Client: The target is a rhodanese domain-containing protein from Bacteria candidate phyla.

Target sequence: MKPKDLKSKITNKEEFILLDVREREEFEPENTIPGAQNMPMGKVFLEAAKGNLPKDKKIITICKKGGRCEIVARELEKKGYDIEHLEGGIDAWKEEAS

Starting nanobody, numbered sequentially like the target: QVQLQESGGGLVQAGSSLRLACAATGSTSNIIYMGWYRQAPGKQRGMVAIILDDGDPGYADSVKGRFTISRDNAKNTVYLQMNSLKPEDTATYYCHALALEDYDGSEELYDYWGQGTQVTVSS

Predicted complex (target, then binder):
């Protein structure tokens, strides 16, 4: 999805899970999108394999530029998750918000 | 590039233990996780256990409490300790590594597989 689509979901108070898939060292509350929780790519795959990620809720993955989060979304979509990535990542989000 | 070398399979009686080992060589710094999958005849290959580079493990429900995955980072080797083996555990066991590799700013996932080692558990 594009940044403006995510902004619309937030404005409309839609229910979804927002995952920042960057490594822990890259993550700070001030350098992500409000409401995001940090779950690095490897941890996302581990939790999916353990059956700990919900398939009945929308998941949106974010990262800095959209690459890693696209990979995560693509792989989990194959496994039946309702999941999308943020196109252009946090960098694109910041441009839309300004 | 990652190469995986498996060892430790065999034929054992039910209730016995086996320990599998998988040594990784090559570009091992890009590995996100390593693990073990198994495939019985006529079945799809299924996850048994995986372990992250920080040692965080995950298990299939069918092996929880009986199997333990561990990692020796100095040897780039993962181990699967299989206790209380059952005939249902009979399968070819494959070492797996998932790596995130970067080619000229383009990151992509690569799956690496070992040759497989047979584990046969007789009643």
């Amino acid at each position: 999805m594009k940044p403006k689509d995510l902004k619309s979901k937030i404005t409309n108070k839609e229910e979804f899970i927002l995952l920042d898939v960057r490594e822990r060292e890259e993550f700070e509350p001030e350098n992500t999108i409000p409401g995001a929780q940090n779950m690095p790519m490897g941890k996302v795959f581990l939790e999916a394999a353990k059956g700990n990620l919900p398939k009945d809720k929308k998941i949106i993955t974010i990262c800095k530029k959209g690459g890693r989060c696209e990979i995560v979304a693509r792989e989990l979509e194959k496994k039946g998750y309702d999941i999308e990535h943020l196109e252009g990542g946090i960098d694109a989000w910041k441009e839309e918000a300004s | 590039q990652v190469q995986l070398q498996e060892s430790g399979g065999g034929l054992v009686q039910a209730g016995s233990s086996l320990r599998l080992a998988c040594a990784a060589t090559g570009s091992t710094s890009n590995i996100i996780y390593m693990g073990w999958y198994r495939q019985a005849p006529g079945k799809q290959r299924g996850m048994v256990a995986i372990i992250l580079d920080d040692g965080d493990p995950g298990y299939a429900d069918s092996v929880k409490g009986r199997f333990t995955i561990s990692r020796d980072n100095a040897k780039n080797t993962v181990y699967l300790q299989m206790n209380s083996l059952k005939p249902e555990d009979t399968a070819t066991y494959y070492c797996h590594a998932l790596a995130l590799e970067d080619y000229d700013g383009s990151e992509e996932l690569y799956d690496y597989w070992g040759q497989g080692t047979q584990v046969t558990v007789s009643s």

Consultant: Every structure and outcome here is a computed prediction, not a laboratory measurement.

Client: The nanobody's Glu107, in CDR3, grazes target Arg68 and Ile71. Is the predicted effect of Glu107 to Thr positive, negative or null?

Consultant: Strongly negative. Thr107 packs on target Ile71, but the binder's Leu100 loses target Arg68. The glutamate may help hold the loop near that positive side chain.

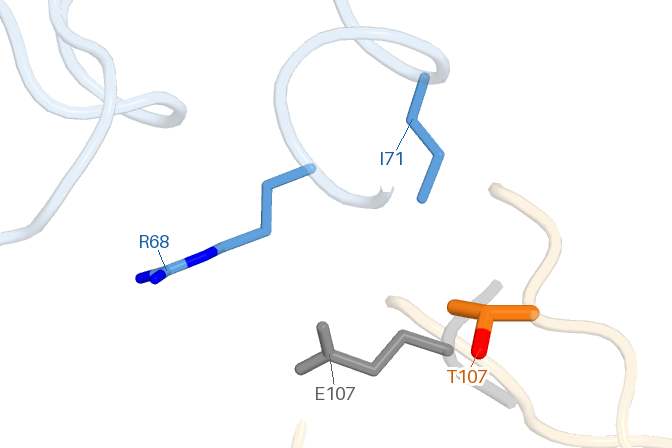
Glu107 to Thr beside Arg68 and Ile71, with the old side chain gray, the new one orange and target residues blue. Only one of the repeated predictions is pictured each time, with dashes for its possible hydrogen bonds; the discussion ignores those that don't recur across predictions.

Client: Neighboring Glu108 forms a salt bridge with target Arg74. Judge Glu108 to Leu: does predicted binding drop?

Consultant: Yes, it drops. Leucine cannot pair with a charge and finds no stable contact, so the lost bridge is the likely cost.

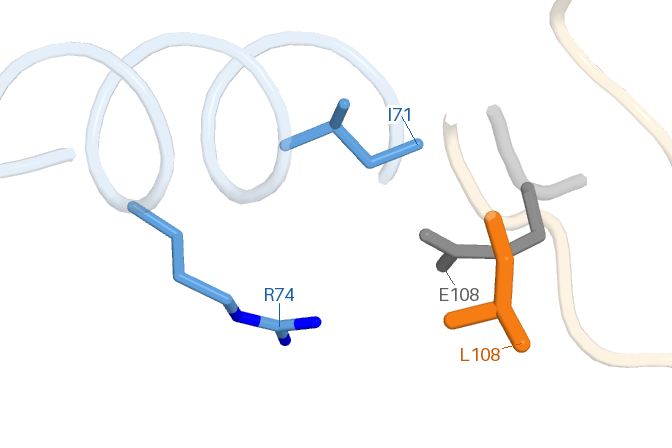
Glu108 to Leu, with target Ile71 and Arg74.

Client: Ser106, also in CDR3, has no lasting contact with the target. Does Ser106 to Lys undermine the incumbent's predicted binding?

Consultant: No, it builds on it, and this variant becomes the incumbent. Lys106 makes no lasting contact either, so the contacts leave the gain unexplained.

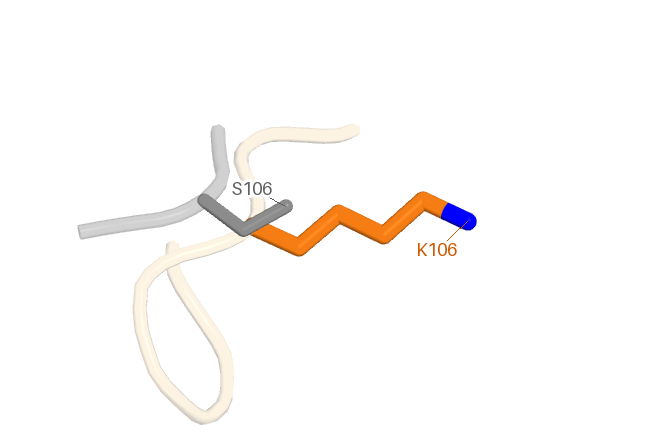
Ser106 to Lys, with no target residue close enough to draw.

Client: In CDR2, Leu52 rests against target Gly42, Lys43 and Leu46. Is Leu52 to Pro neutral for predicted binding?

Consultant: No, it's highly detrimental. The nanobody can no longer be placed with confidence. Proline probably sacrifices leucine's packing and distorts the backbone entering the loop.

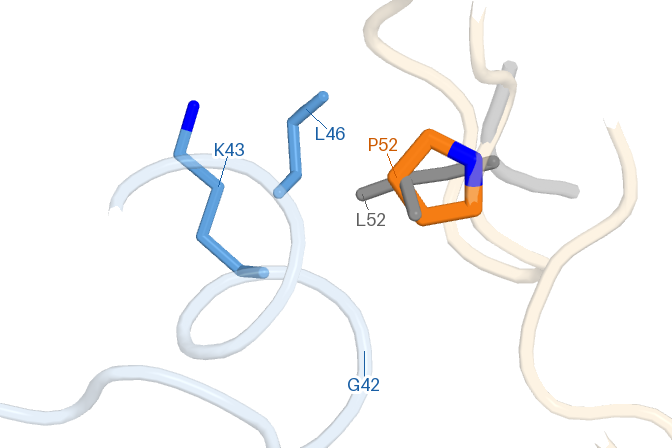
Leu52 to Pro, with target Gly42, Lys43 and Leu46.

Client: Pro57, in CDR2, only brushes target Leu46 and Lys50. Is Pro57 to Ala bad news for predicted binding?

Consultant: No, it's good news, and the mutation is carried forward. Ala57 brushes the same residues, so the benefit may come from freeing the backbone from proline's ring.

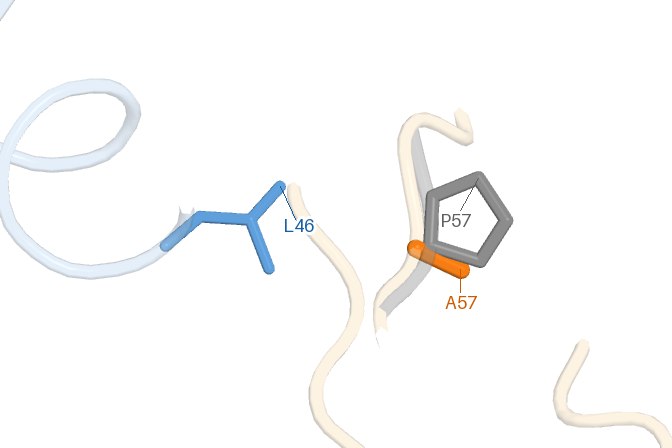
Pro57 to Ala, with target Leu46.

Client: From that light contact with target Leu46 and Lys50, is the modelled effect of Ala57 to Leu positive, negative or null?

Consultant: Negative. Leu57 still only skims them, although the binder's Asp56 gains packing on target Lys43. The extra hydrophobic bulk apparently finds nowhere to bury itself.

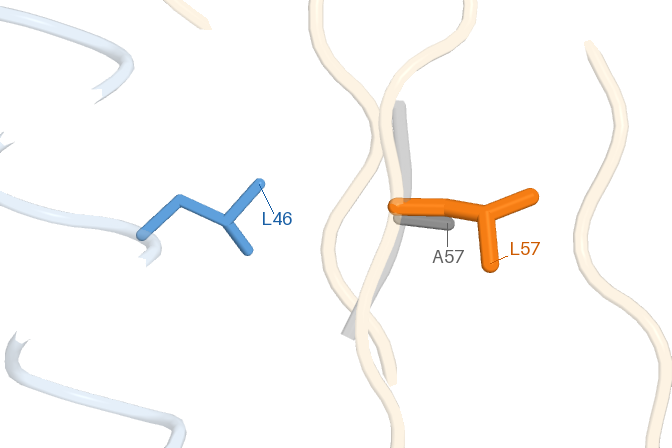
Ala57 to Leu, with target Leu46.

Client: Leu109, in CDR3, packs against target Phe45, Ile71 and Glu75. With Leu109 to Phe, does predicted binding drop?

Consultant: Yes, steeply. The ring keeps those partners and adds target Met41 and Val72. However, binder Ile32 and Leu100 both lose Met41, Leu100 loses target Arg68, and binder Asp111 approaches the like-charged Glu75. Phenylalanine seems to make room by displacing its neighbors.

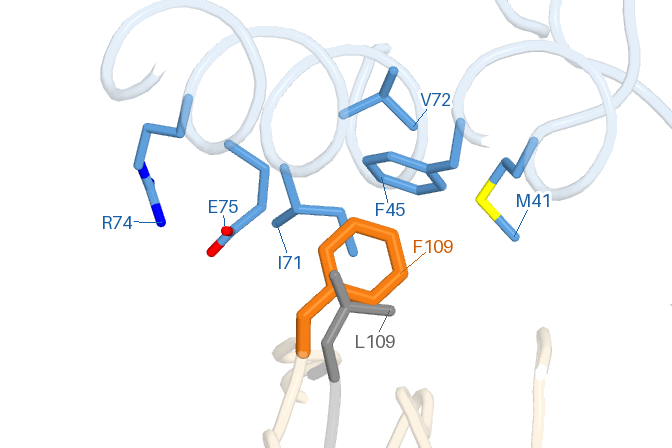
Leu109 to Phe, with target Met41, Phe45, Ile71, Val72, Arg74 and Glu75.

Client: Gly58, in CDR2, hardly reaches target Leu46 and Lys50. Does Gly58 to Ala undermine the incumbent's modelled binding?

Consultant: No, it strengthens it, giving a new incumbent. Ala58 packs against both residues. Its methyl group likely fills a small gap, and may also steady the backbone.

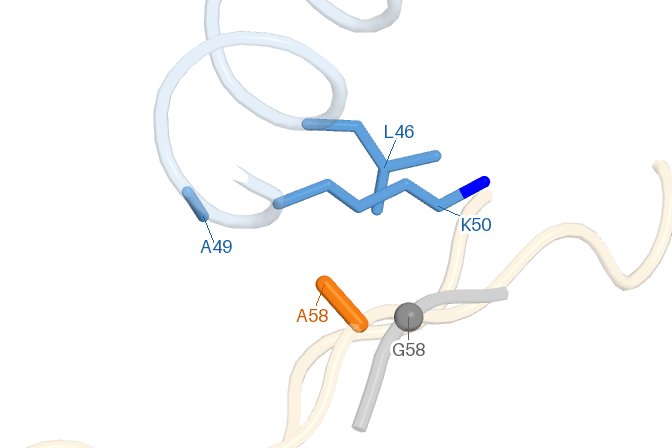
Gly58 to Ala, with target Leu46, Ala49 and Lys50.

Client: Back at Leu52, which covers target Gly42, Lys43 and Leu46, is Leu52 to Ile a neutral change?

Consultant: Yes, about neutral in the predictions, so leucine stays. Isoleucine covers the same residues, suggesting that either branching pattern works at this size.

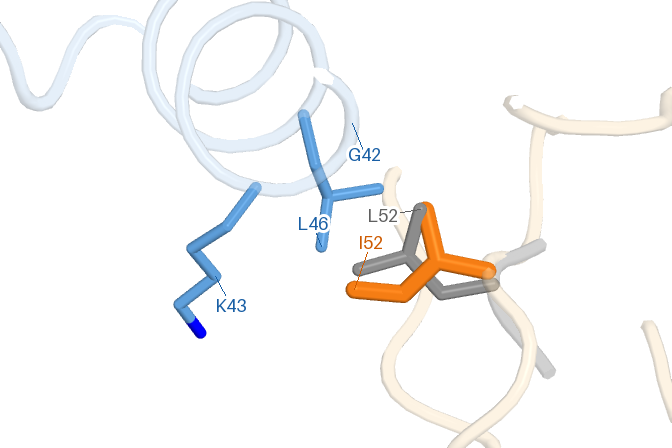
Leu52 to Ile, with target Gly42, Lys43 and Leu46.

Client: Leu100, in CDR3, leans on target Met41 and Arg68. Is Leu100 to Pro bad news for expected affinity?

Consultant: Yes, very bad news. Pro100 holds no stable contact, and binder Leu109 loses target Glu75. Proline probably falls short of the surface and reshapes the loop.

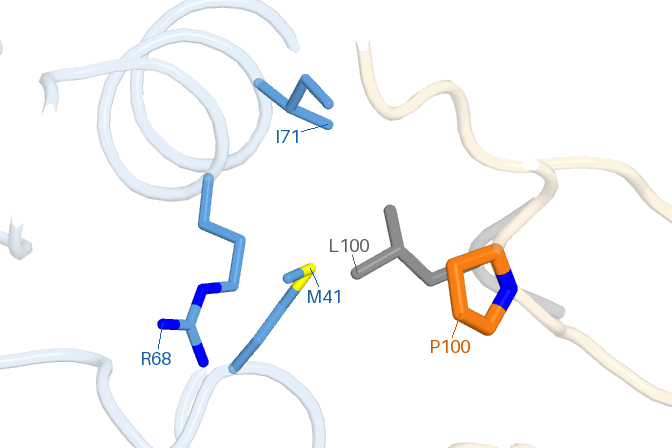
Leu100 to Pro, with target Met41, Arg68 and Ile71.

Client: In CDR1, Ile32 sits against target Met41. Is the computed effect of Ile32 to Pro positive, negative or null?

Consultant: Heavily negative. No reliable binding arrangement emerges. Proline may disrupt both the loop's shape and its hydrophobic contact with the methionine.

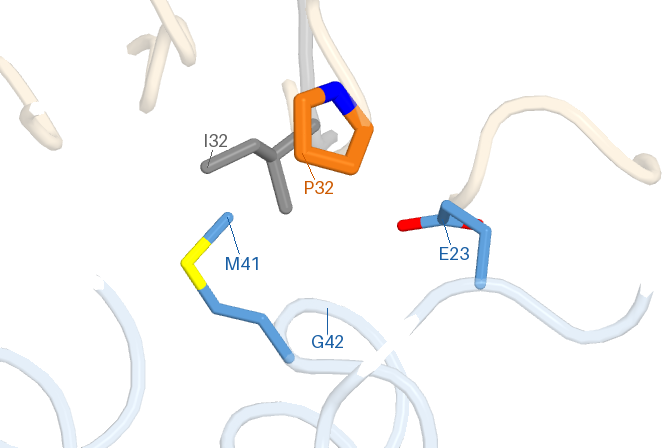
Ile32 to Pro, with target Glu23, Met41 and Gly42.

Client: Next door, Tyr33 packs on target Phe45. Judge Tyr33 to Trp: does modelled binding drop?

Consultant: Yes, it drops. Trp33 still meets Phe45, so the contacts show no clear cause. The double ring may be too bulky to sit comfortably.

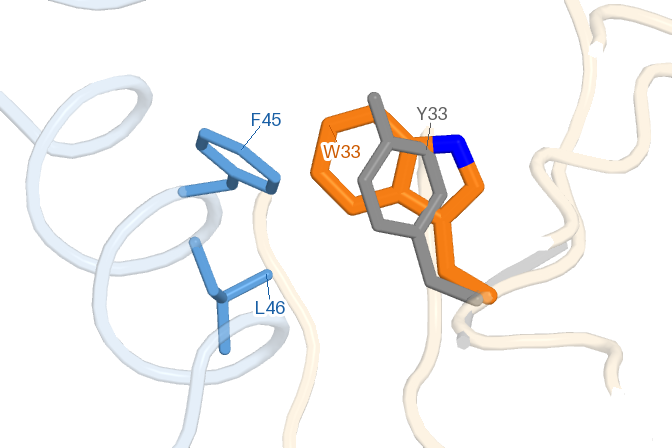
Tyr33 to Trp, with target Phe45 and Leu46.

Client: At that same contact with target Phe45, does Tyr33 to Leu undermine predicted binding?

Consultant: No, it keeps pace, and the incumbent retains tyrosine. Leu33 packs on Phe45, and binder Ile32 now reaches it too. Hydrophobic contact appears sufficient without an aromatic ring.

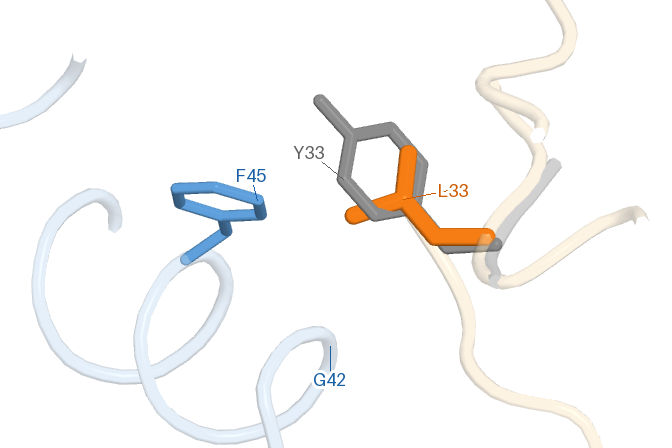
Tyr33 to Leu, with target Gly42 and Phe45.

Client: Returning to Ile32 on target Met41, is Ile32 to Phe neutral for computed binding?

Consultant: No, it's severely detrimental, even though Phe32 touches target Gly42 and Phe45 as well as Met41. The ring may crowd a spot that isoleucine fits well.

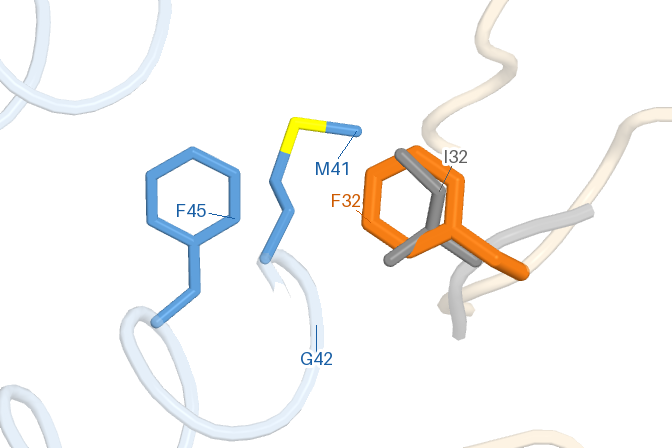
Ile32 to Phe, with target Met41, Gly42 and Phe45.

Client: Ala58 lies against target Leu46 and Lys50. Is Ala58 to Val bad news for predicted affinity?

Consultant: No, neither good nor bad, so alanine remains. Valine keeps both contacts and adds target Ala49, but a methyl group seems to supply most of the available benefit.

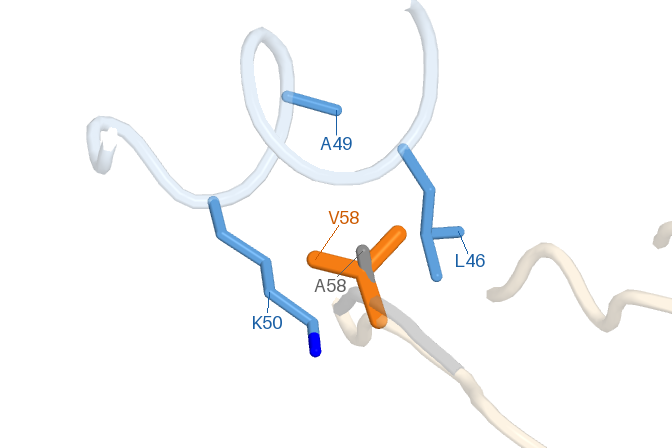
Ala58 to Val, with target Leu46, Ala49 and Lys50.

Client: Ala57 still just grazes target Leu46 and Lys50. Is the predicted effect of Ala57 to Ile positive, negative or null?

Consultant: Negative. Ile57 packs no more closely, and binder Asp56 loses a salt bridge with target Lys50. As with leucine, the bulk seems to earn nothing, and here it may shift the loop.

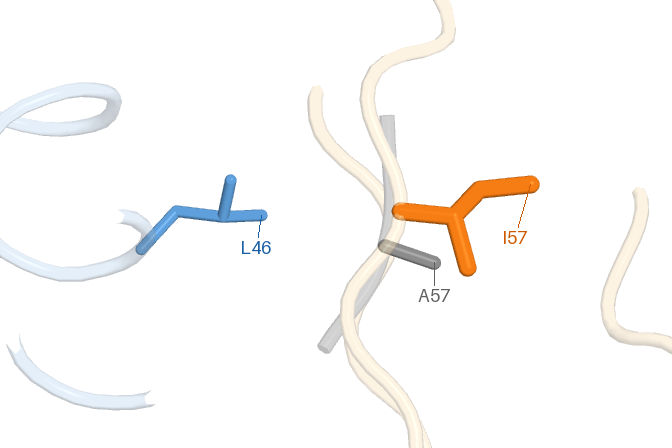
Ala57 to Ile, with target Leu46.

Client: Which design is best overall?

Consultant: The one combining Ser106 to Lys, Pro57 to Ala and Gly58 to Ala. It is predicted to bind far better than the starting nanobody, with a confidently modelled interface.

Final sequence: QVQLQESGGGLVQAGSSLRLACAATGSTSNIIYMGWYRQAPGKQRGMVAIILDDGDAAYADSVKGRFTISRDNAKNTVYLQMNSLKPEDTATYYCHALALEDYDGKEELYDYWGQGTQVTVSS

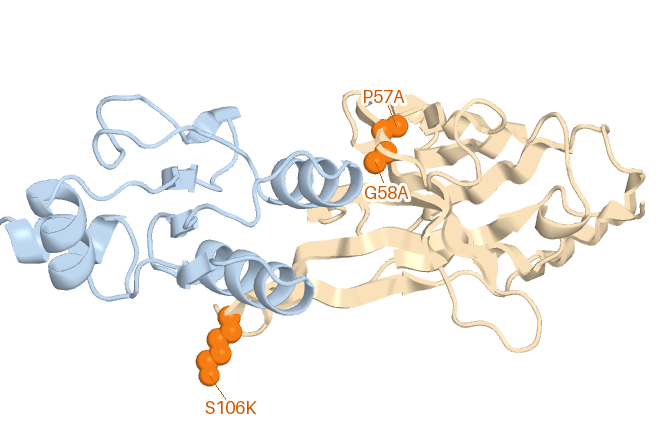
The final complex, with the target pale blue, the binder pale orange and side chains that differ from the start as orange spheres.

Client: What does this target want from a binder?

Consultant: The predictions favor medium-sized hydrophobic side chains over its helical patch of Met41, Phase45's neighbors aside, chiefly Met41, Phe45, Leu46 and Ile71. Binder Ile32 and Leu100 cover Met41, Leu109 spans Phe45 and Ile71, and tyrosine or leucine at 33 meets Phe45. Leucine or isoleucine at 52 and alanine or valine at 58 cover Leu46. Binder Ile50 and Leu98 also pack on the patch, though neither is varied here.

Around it, they favor acidic residues near the target's positive charges: Glu108 for Arg74, Glu107 near Arg68, and the unvaried Asp56 between Lys43 and Lys50. Alanine does best of the residues tried at 57, and lysine beats serine at 106 for unclear reasons.

They disfavor proline at 32, 52, 57 and 100, larger rings at 32, 33 and 109, bulky hydrophobic residues at 57, and giving up either glutamate. Touching more of the target does not by itself improve predicted binding, especially when it costs neighboring residues their contacts.